Mutations in a nanobody designed against a BlaI/MecI/CopY family regulator

The target was a BlaI/MecI/CopY family transcriptional regulator from Bacteroidota, possibly a single domain of it: MKGLTAKEEEIMGFFWEKGPLFVKEMLAFYEEPRPHFNTLSTIVRGLEEKGFLAHKTYGNTYQYYAVVNRDDFSKGTLKKVISKYFNNSYLSAVSSLVKEEDISLDDLKQLIAEVEKGTK

The starting binder was a 120-residue nanobody (VHH): QVQLQESGGGLVQAGGSLRLSCAASGSISGIVAEGWYRQAPGKQRELLASILLSGFIKYADSVKDRFTISRDNAKNTVYLQINSLKPEDTAVYYCNSKDIDEDDYLRDYWGQGTQVTVSS

Structure prediction before any mutation:
Amino acid sequence: MKGLTAKEEEIMGFFWEKGPLFVKEMLAFYEEPRPHFNTLSTIVRGLEEKGFLAHKTYGNTYQYYAVVNRDDFSKGTLKKVISKYFNNSYLSAVSSLVKEEDISLDDLKQLIAEVEKGTK
Amino acid sequence: QVQLQESGGGLVQAGGSLRLSCAASGSISGIVAEGWYRQAPGKQRELLASILLSGFIKYADSVKDRFTISRDNAKNTVYLQINSLKPEDTAVYYCNSKDIDEDDYLRDYWGQGTQVTVSS
Repeated sequence: MKGLTAKEEEIMGFFWEKGPLFVKEMLAFYEEPRPHFNTLSTIVRGLEEKGFLAHKTYGNTYQYYAVVNRDDFSKGTLKKVISKYFNNSYLSAVSSLVKEEDISLDDLKQLIAEVEKGTK
Repeated sequence: QVQLQESGGGLVQAGGSLRLSCAASGSISGIVAEGWYRQAPGKQRELLASILLSGFIKYADSVKDRFTISRDNAKNTVYLQINSLKPEDTAVYYCNSKDIDEDDYLRDYWGQGTQVTVSS
């Protein structure tokens, strides 16, 4: 899955939260100073070219929608981080978060219990 | 340019309901979002509900269980159904539209407001 710039992720976030959108509507999400319409339109077309968005035709314009949902994007991003910085060791990544207290031992025990419950 | 006309306000007893209407006229092809606000004496104007051109709807947490926004595109009219009214809902209610002009500038248009008074 291709990586996104920070601006591209921001824009995907609008689609994940709000559903299908016209590019002109997105101008209303910004306070001053707002990006130009052409800037947003170029990014949205780029995201479509990268396979993150598709469109439906409505008269003279397009309504775009996400084809890569937030969960799938998040999983792909996590896998890239683990591959690049943790040598494909998921346990090393989790251990690091436990050592930094980003994940508590109680949370980890609860997760293990839930996984064991759903095993079929 | 867009002209907005609210109607449907008035005096109502606590627990009652009103339906507010906002008719839009003029150069309405650039409207990308519509909404309802209110302003009580001595308070700042607050957003109650909004609807995007694409149909995405957002409510303020304080009213989401009691107020409903809807739109009739054939009549160019946006409605706010306001139920289970309380004395603290007493305010001037305004409709708003957000319009993108030919130069890609966002403009806000406001109605004159309609008074809602809720007696205890």

The site comprised helical target residues, including Lys18, Lys24, Glu25, Leu27, Ala28, Phe29 and Phe37, together with loop residues Pro20 to Phe22 and Arg34, and Gln63 on a strand. The nanobody approached it through all three complementarity-determining regions (CDRs). Residues are numbered sequentially along each chain, without an antibody numbering scheme. All structures and binding effects described here, however plausible, were computed rather than measured.

Each design was made from the best design so far and compared with it, beginning with the starting sequence.

1. The sequence containing L53G was predicted to bind more loosely. In CDR2, Leu53 had rested against target Phe22 and Glu25 and made a backbone hydrogen bond to Glu25. The variant could not be placed reliably on the target. Glycine removes the side chain and frees the backbone, and either change may have contributed.

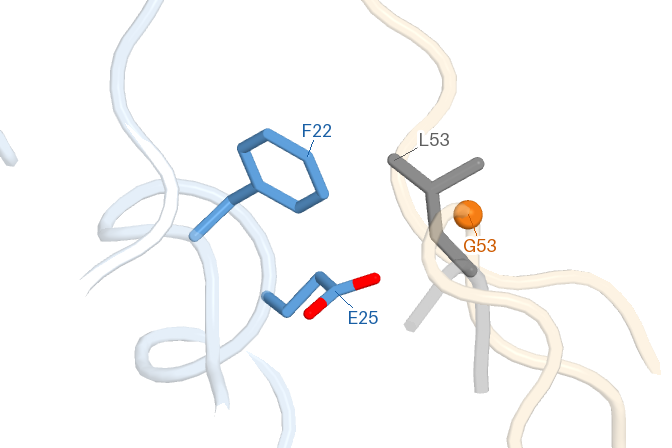
Figure 1. L53G beside target Phe22 and Glu25, with the old side chain in gray, the new in orange and target residues in blue. In every panel, a dashed line is a polar contact in that particular model; the text goes by what most predictions agree on, which may be fewer bonds.

2. For L53V, F56V and I100V together, the computed result was a loss of binding. The original residues had contacted target Phe22 and Glu25, Lys18, and Leu27, respectively. All three side chains became smaller, and no dependable binding arrangement emerged, so their effects could not be separated.

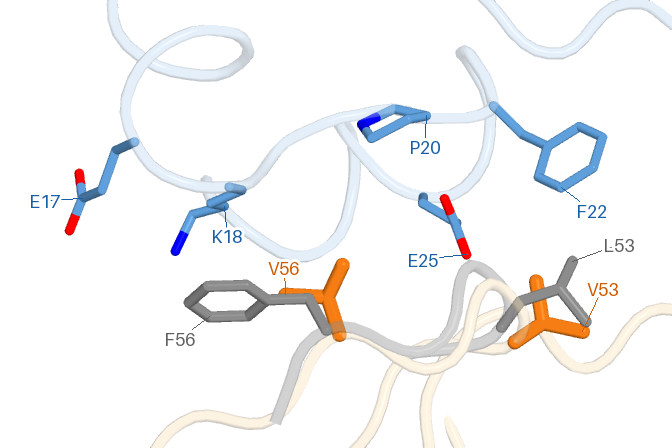
Figure 2. L53V and F56V with target Glu17, Lys18, Pro20, Phe22 and Glu25.

3. The predicted effect of D104Y was greatly improved target engagement. In CDR3, Asp104 had lain against target Phe37, whereas tyrosine contacted both Phe37 and Leu27. An aromatic ring probably suited this nonpolar patch better than a carboxylate, which is costly to shield from water. D104Y was carried forward.

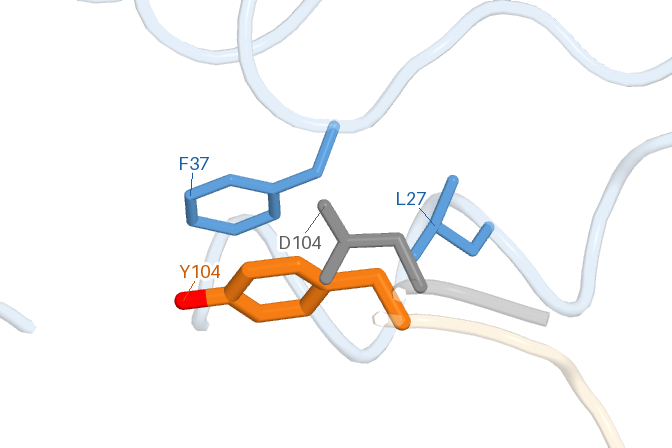
Figure 3. D104Y with target Leu27 and Phe37.

4. When S54H, F56Y and L106D were introduced, predicted affinity fell sharply. Ser54 in CDR2 had hydrogen-bonded to target Glu25, Gln63 and the Pro20 backbone. Phe56 had met target Lys18, and Leu106 in CDR3 had met target Ala28 and Arg34. The variant's placement was uncertain, and this design alone did not identify the cause.

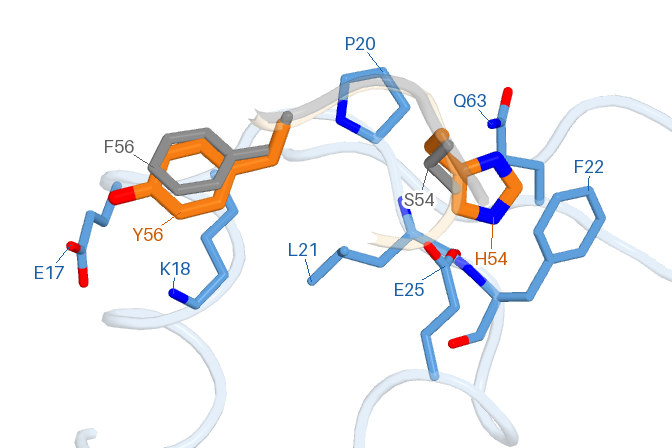
Figure 4. S54H and F56Y, laid onto the earlier design's pose, with target Glu17, Lys18, Pro20, Leu21, Phe22, Glu25 and Gln63.

5. With S29R, L53P and Y104I, modelled binding deteriorated markedly, and no reliable complex was obtained. Ser29 in CDR1 had only grazed target Lys24, but arginine could bring a like charge near it. Proline at position 53 lacks a backbone NH and constrains the loop, while isoleucine at 104 removed the ring beside target Leu27 and Phe37. Any of these might have contributed.

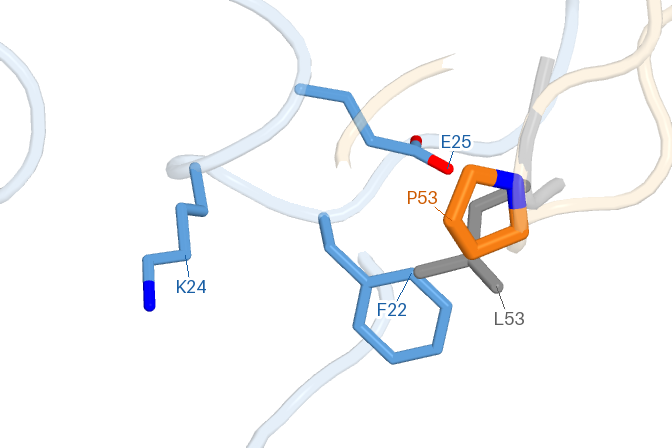
Figure 5. L53P with target Phe22, Lys24 and Glu25.

6. The predicted effect of S54H alone was much weaker binding. The model no longer settled on a convincing position for the nanobody. A bulky imidazole probably could not fit where the small serine had bonded to target Pro20, Glu25 and Gln63. This mutation could by itself have accounted for the outcome of design 4.

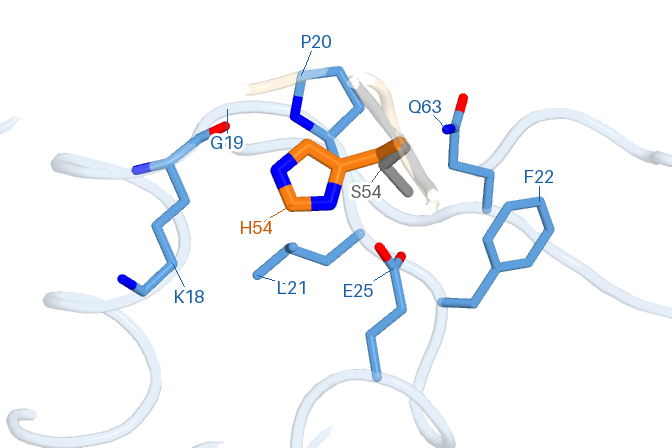
Figure 6. S54H, laid onto the earlier design's pose, with target Lys18 to Phe22, Glu25 and Gln63.

7. The sequence containing L52Y, L53M and Y104T was predicted to bind less tightly. In CDR2, Tyr52 added target Ala28 to leucine's contact with Phe29, and Met53 kept leucine's interactions while adding target Lys24. Thr104, however, made no lasting contact. Elsewhere, binder Ile100 reached target Lys24, binder Asp103 met target Phe37, and binder Lys98 approached the like-charged target Arg34. Losing the Tyr104 ring plausibly outweighed the additions, although no mutation was isolated.

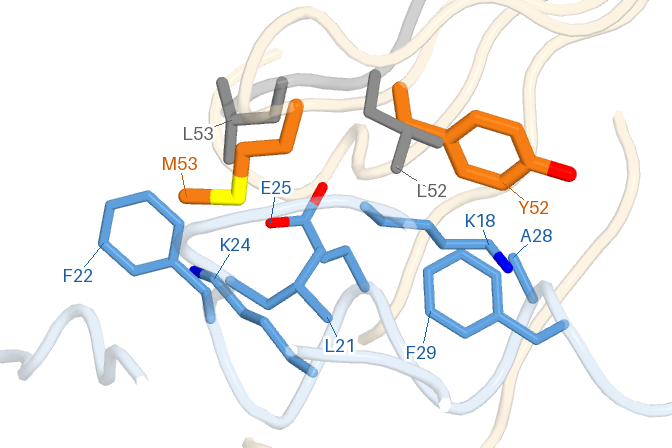
Figure 7. L53M and L52Y with target Lys18, Leu21, Phe22, Lys24, Glu25, Ala28 and Phe29.

8. For L53F, Y104P and L106I, the computed result was a large loss of binding, with no trustworthy arrangement of the complex. Two leucines, one facing target Phe22 and Glu25 and the other Ala28 and Arg34, had been reshaped, and the ring beside target Leu27 and Phe37 removed. Their individual costs remained unknown.

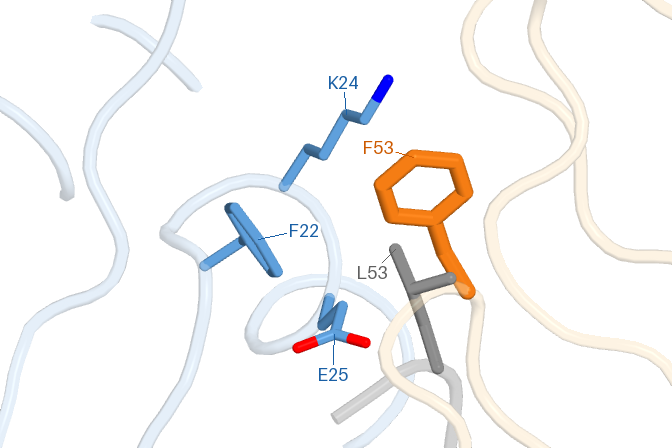
Figure 8. L53F with target Phe22, Lys24 and Glu25.

9. The predicted effect of F56Y was roughly unchanged target engagement. Tyrosine preserved this CDR2 residue's contact with target Lys18 and also lay against Glu17, forming a hydrogen bond to it. That bond may merely have replaced bonds to water. The mutation was not retained at this point.

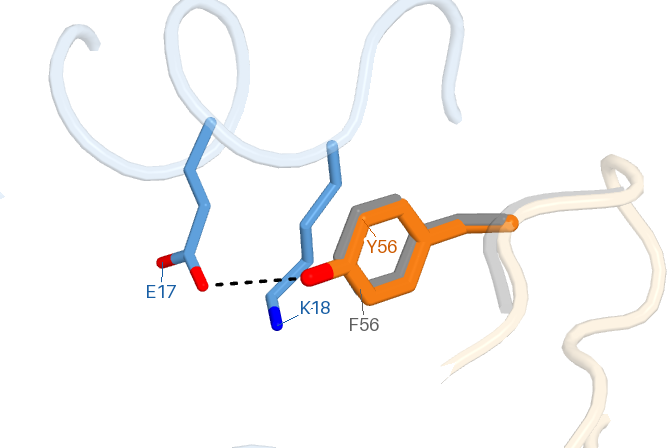
Figure 9. F56Y with target Glu17 and Lys18.

10. When S54R, F56D and I100W were introduced, predicted affinity dropped steeply, and the nanobody could not be positioned with confidence. Arginine may have crowded the polar site that held Ser54, as suspected for histidine. The design also removed the ring beside target Lys18 and enlarged the CDR3 side chain beside target Leu27, so the cause was ambiguous.

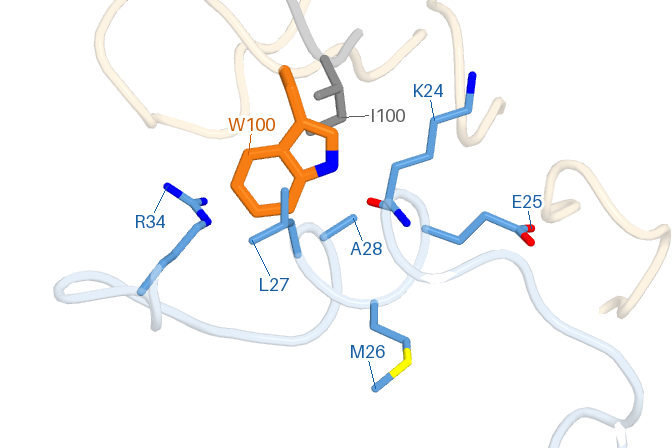
Figure 10. I100W, laid onto the earlier design's pose, with target Lys24 to Ala28 and Arg34.

11. With S29D, F56Y and I100V, modelled binding improved. Asp29, like serine, only brushed target Lys24, although its negative charge could complement the lysine. Tyr56 again bonded to target Glu17, and Val100 maintained the contact with target Leu27. Because F56Y alone had been neutral, the gain presumably involved the other mutations or the combination, but the contacts did not establish which. All three were carried forward.

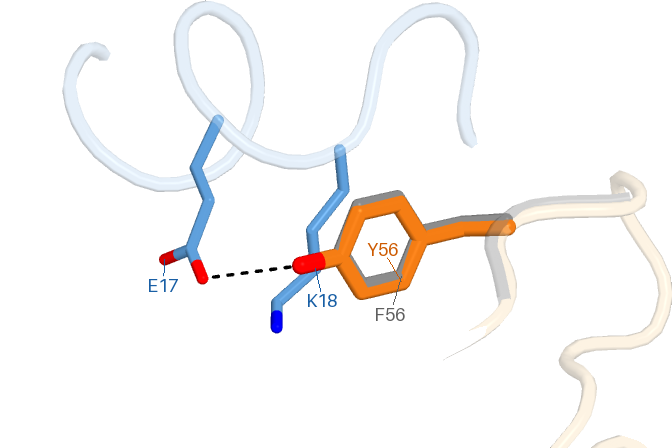
Figure 11. F56Y with target Glu17 and Lys18.

12. The computed effect of L106K was far weaker binding. Leu106 had fitted against target Ala28 and Arg34. Lysine retained the Ala28 contact but placed a positive charge near Arg34, probably exchanging favorable packing for repulsion.

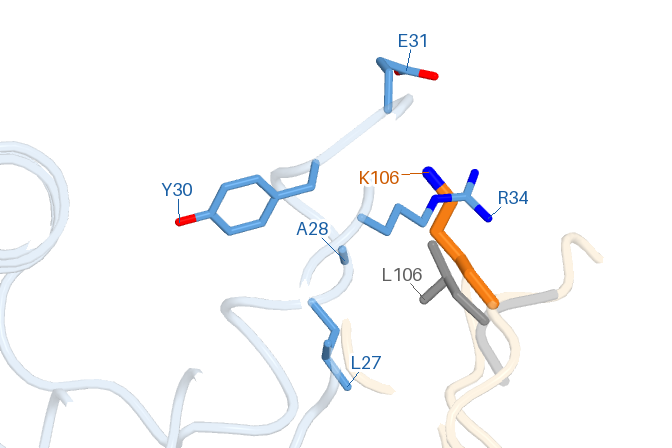
Figure 12. L106K with target Leu27, Ala28, Tyr30, Glu31 and Arg34.

13. The sequence containing A33E was predicted to bind more tightly. Ala33 in CDR1 had made no persistent contact, and glutamate only skimmed target Ala28, which did not explain the gain. Longer-range electrostatics or an effect on the nanobody's own loops remained possible. A33E was carried forward.

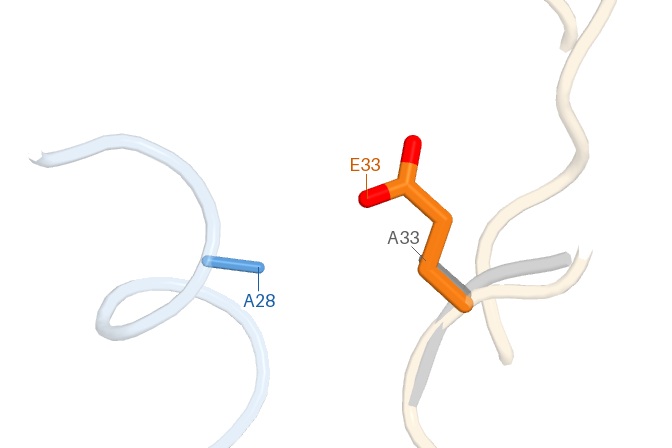
Figure 13. A33E with target Ala28.

14. For L52V, the computed result was a loss of binding. Leu52 had sat firmly against target Phe29, whereas valine made only glancing contacts with target Leu21, Glu25 and Phe29. The shorter side chain apparently lacked the reach to fill this space.

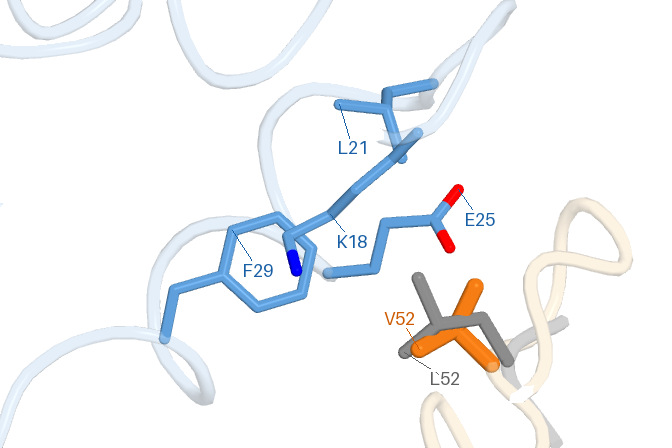
Figure 14. L52V with target Lys18, Leu21, Glu25 and Phe29.

15. The predicted effect of S54E was greatly reduced target engagement, and no credible placement was found. Glutamate is longer than serine, cannot donate its hydroxyl hydrogen bond, and would bring a negative charge toward target Glu25. Since histidine had also been costly, limited space was the simplest shared explanation.

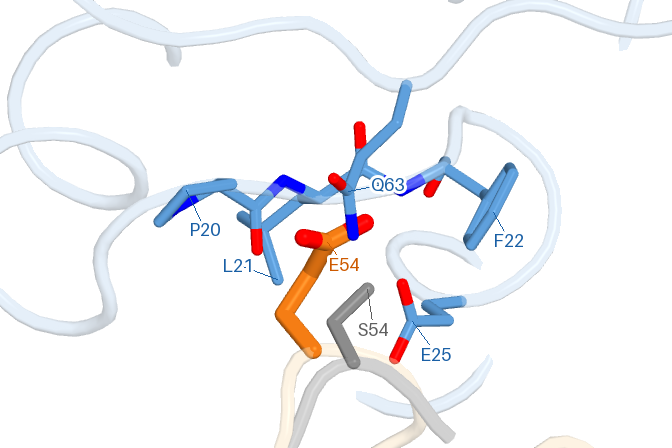
Figure 15. S54E, laid onto the earlier design's pose, with target Pro20, Leu21, Phe22, Glu25 and Gln63.

16. When L52I was introduced, predicted affinity held about level. Isoleucine maintained the contact with target Phe29, although neighboring binder Leu53 lost its packing against target Glu25. Taken with L52V, this suggested that a leucine-sized side chain mattered more than its branching. Leu52 was kept.

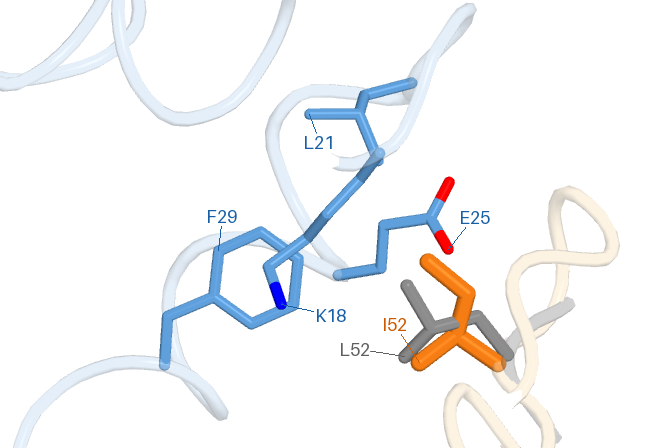
Figure 16. L52I with target Lys18, Leu21, Glu25 and Phe29.

17. With V32I, modelled binding remained approximately steady. Both CDR1 side chains lay against target Lys24 and Glu25, so the extra carbon found no new partner. Binder Tyr56 lost its packing against target Glu17 without evident net cost. Val32 was kept.

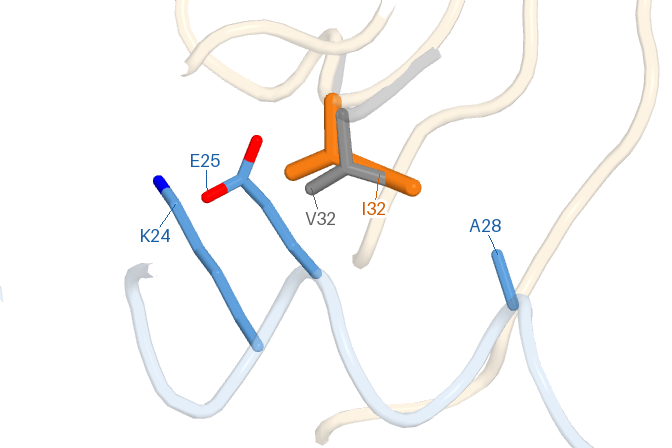
Figure 17. V32I with target Lys24, Glu25 and Ala28.

18. The predicted effect of D29Q was neither stronger nor weaker binding. Glutamine, like aspartate, made only marginal contact with target Lys24. This argued against an important role for the negative charge at binder position 29. Asp29 was kept.

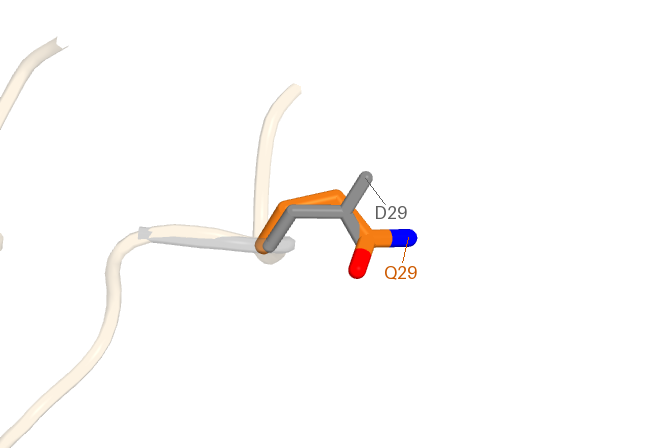
Figure 18. D29Q, with no target residue close enough to be drawn.

19. The sequence containing L53I, V100I and Y104R was predicted to bind more loosely. Ile53 preserved leucine's interactions, Ile100 added target Lys24 to the Leu27 contact, and Arg104 contacted target His36 as well as Phe37. However, binder Ser54 lost its hydrogen bond to the target Pro20 backbone, and binder Tyr56 its packing against target Glu17. The missing bond or the loss of the aromatic ring may have mattered, but no single mutation could be blamed.

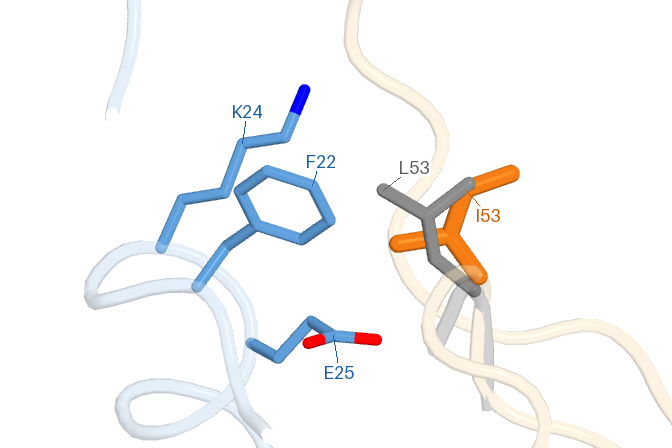
Figure 19. L53I with target Phe22, Lys24 and Glu25.

Design 13 was the best overall, carrying S29D, A33E, F56Y, I100V and D104Y. It was predicted to bind far better than the starting nanobody, with moderate confidence in the modelled interface.

Its sequence was: QVQLQESGGGLVQAGGSLRLSCAASGSIDGIVEEGWYRQAPGKQRELLASILLSGYIKYADSVKDRFTISRDNAKNTVYLQINSLKPEDTAVYYCNSKDVDEDYYLRDYWGQGTQVTVSS

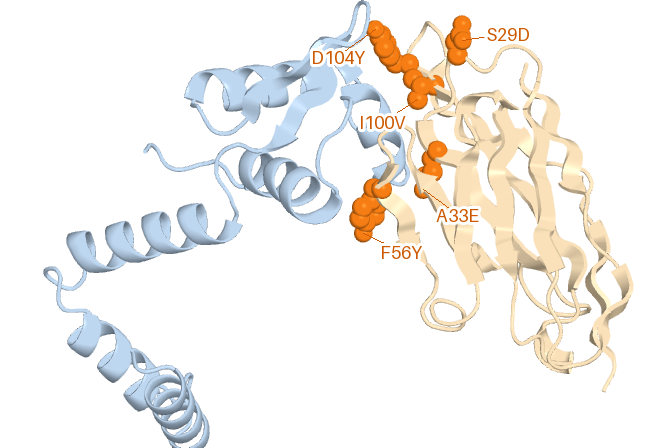
Figure 20. The final complex, with the target in pale blue, the binder in pale orange and side chains differing from the start as orange spheres.

The predictions favored a closely fitted CDR2 supported by nonpolar contacts from CDR3. Binder position 54 called for a small polar residue, with serine bonding to target Pro20, Glu25 and Gln63. Position 53 favored leucine against target Phe22 and Glu25; methionine and isoleucine preserved those contacts, but appeared only in combinations predicted to bind less well. Position 52 accepted leucine or isoleucine against target Phe29, and position 56 either phenylalanine or tyrosine beside target Lys18.

In CDR3, tyrosine at 104 against target Phe37 gave the largest predicted gain, although its initial Leu27 contact was absent from the final model. Leucine at 106 suited target Ala28 and Arg34, and a modest aliphatic residue at 100 covered target Leu27. In CDR1, valine or isoleucine served at 32, position 29 tolerated aspartate or glutamine, and glutamate was favored at 33 for reasons that remained unclear.

The predictions argued against larger side chains at 54, glycine at 53, shortening at 52 and a positive charge at 106. Every design that replaced Tyr104 also had weaker predicted binding, though always alongside other mutations.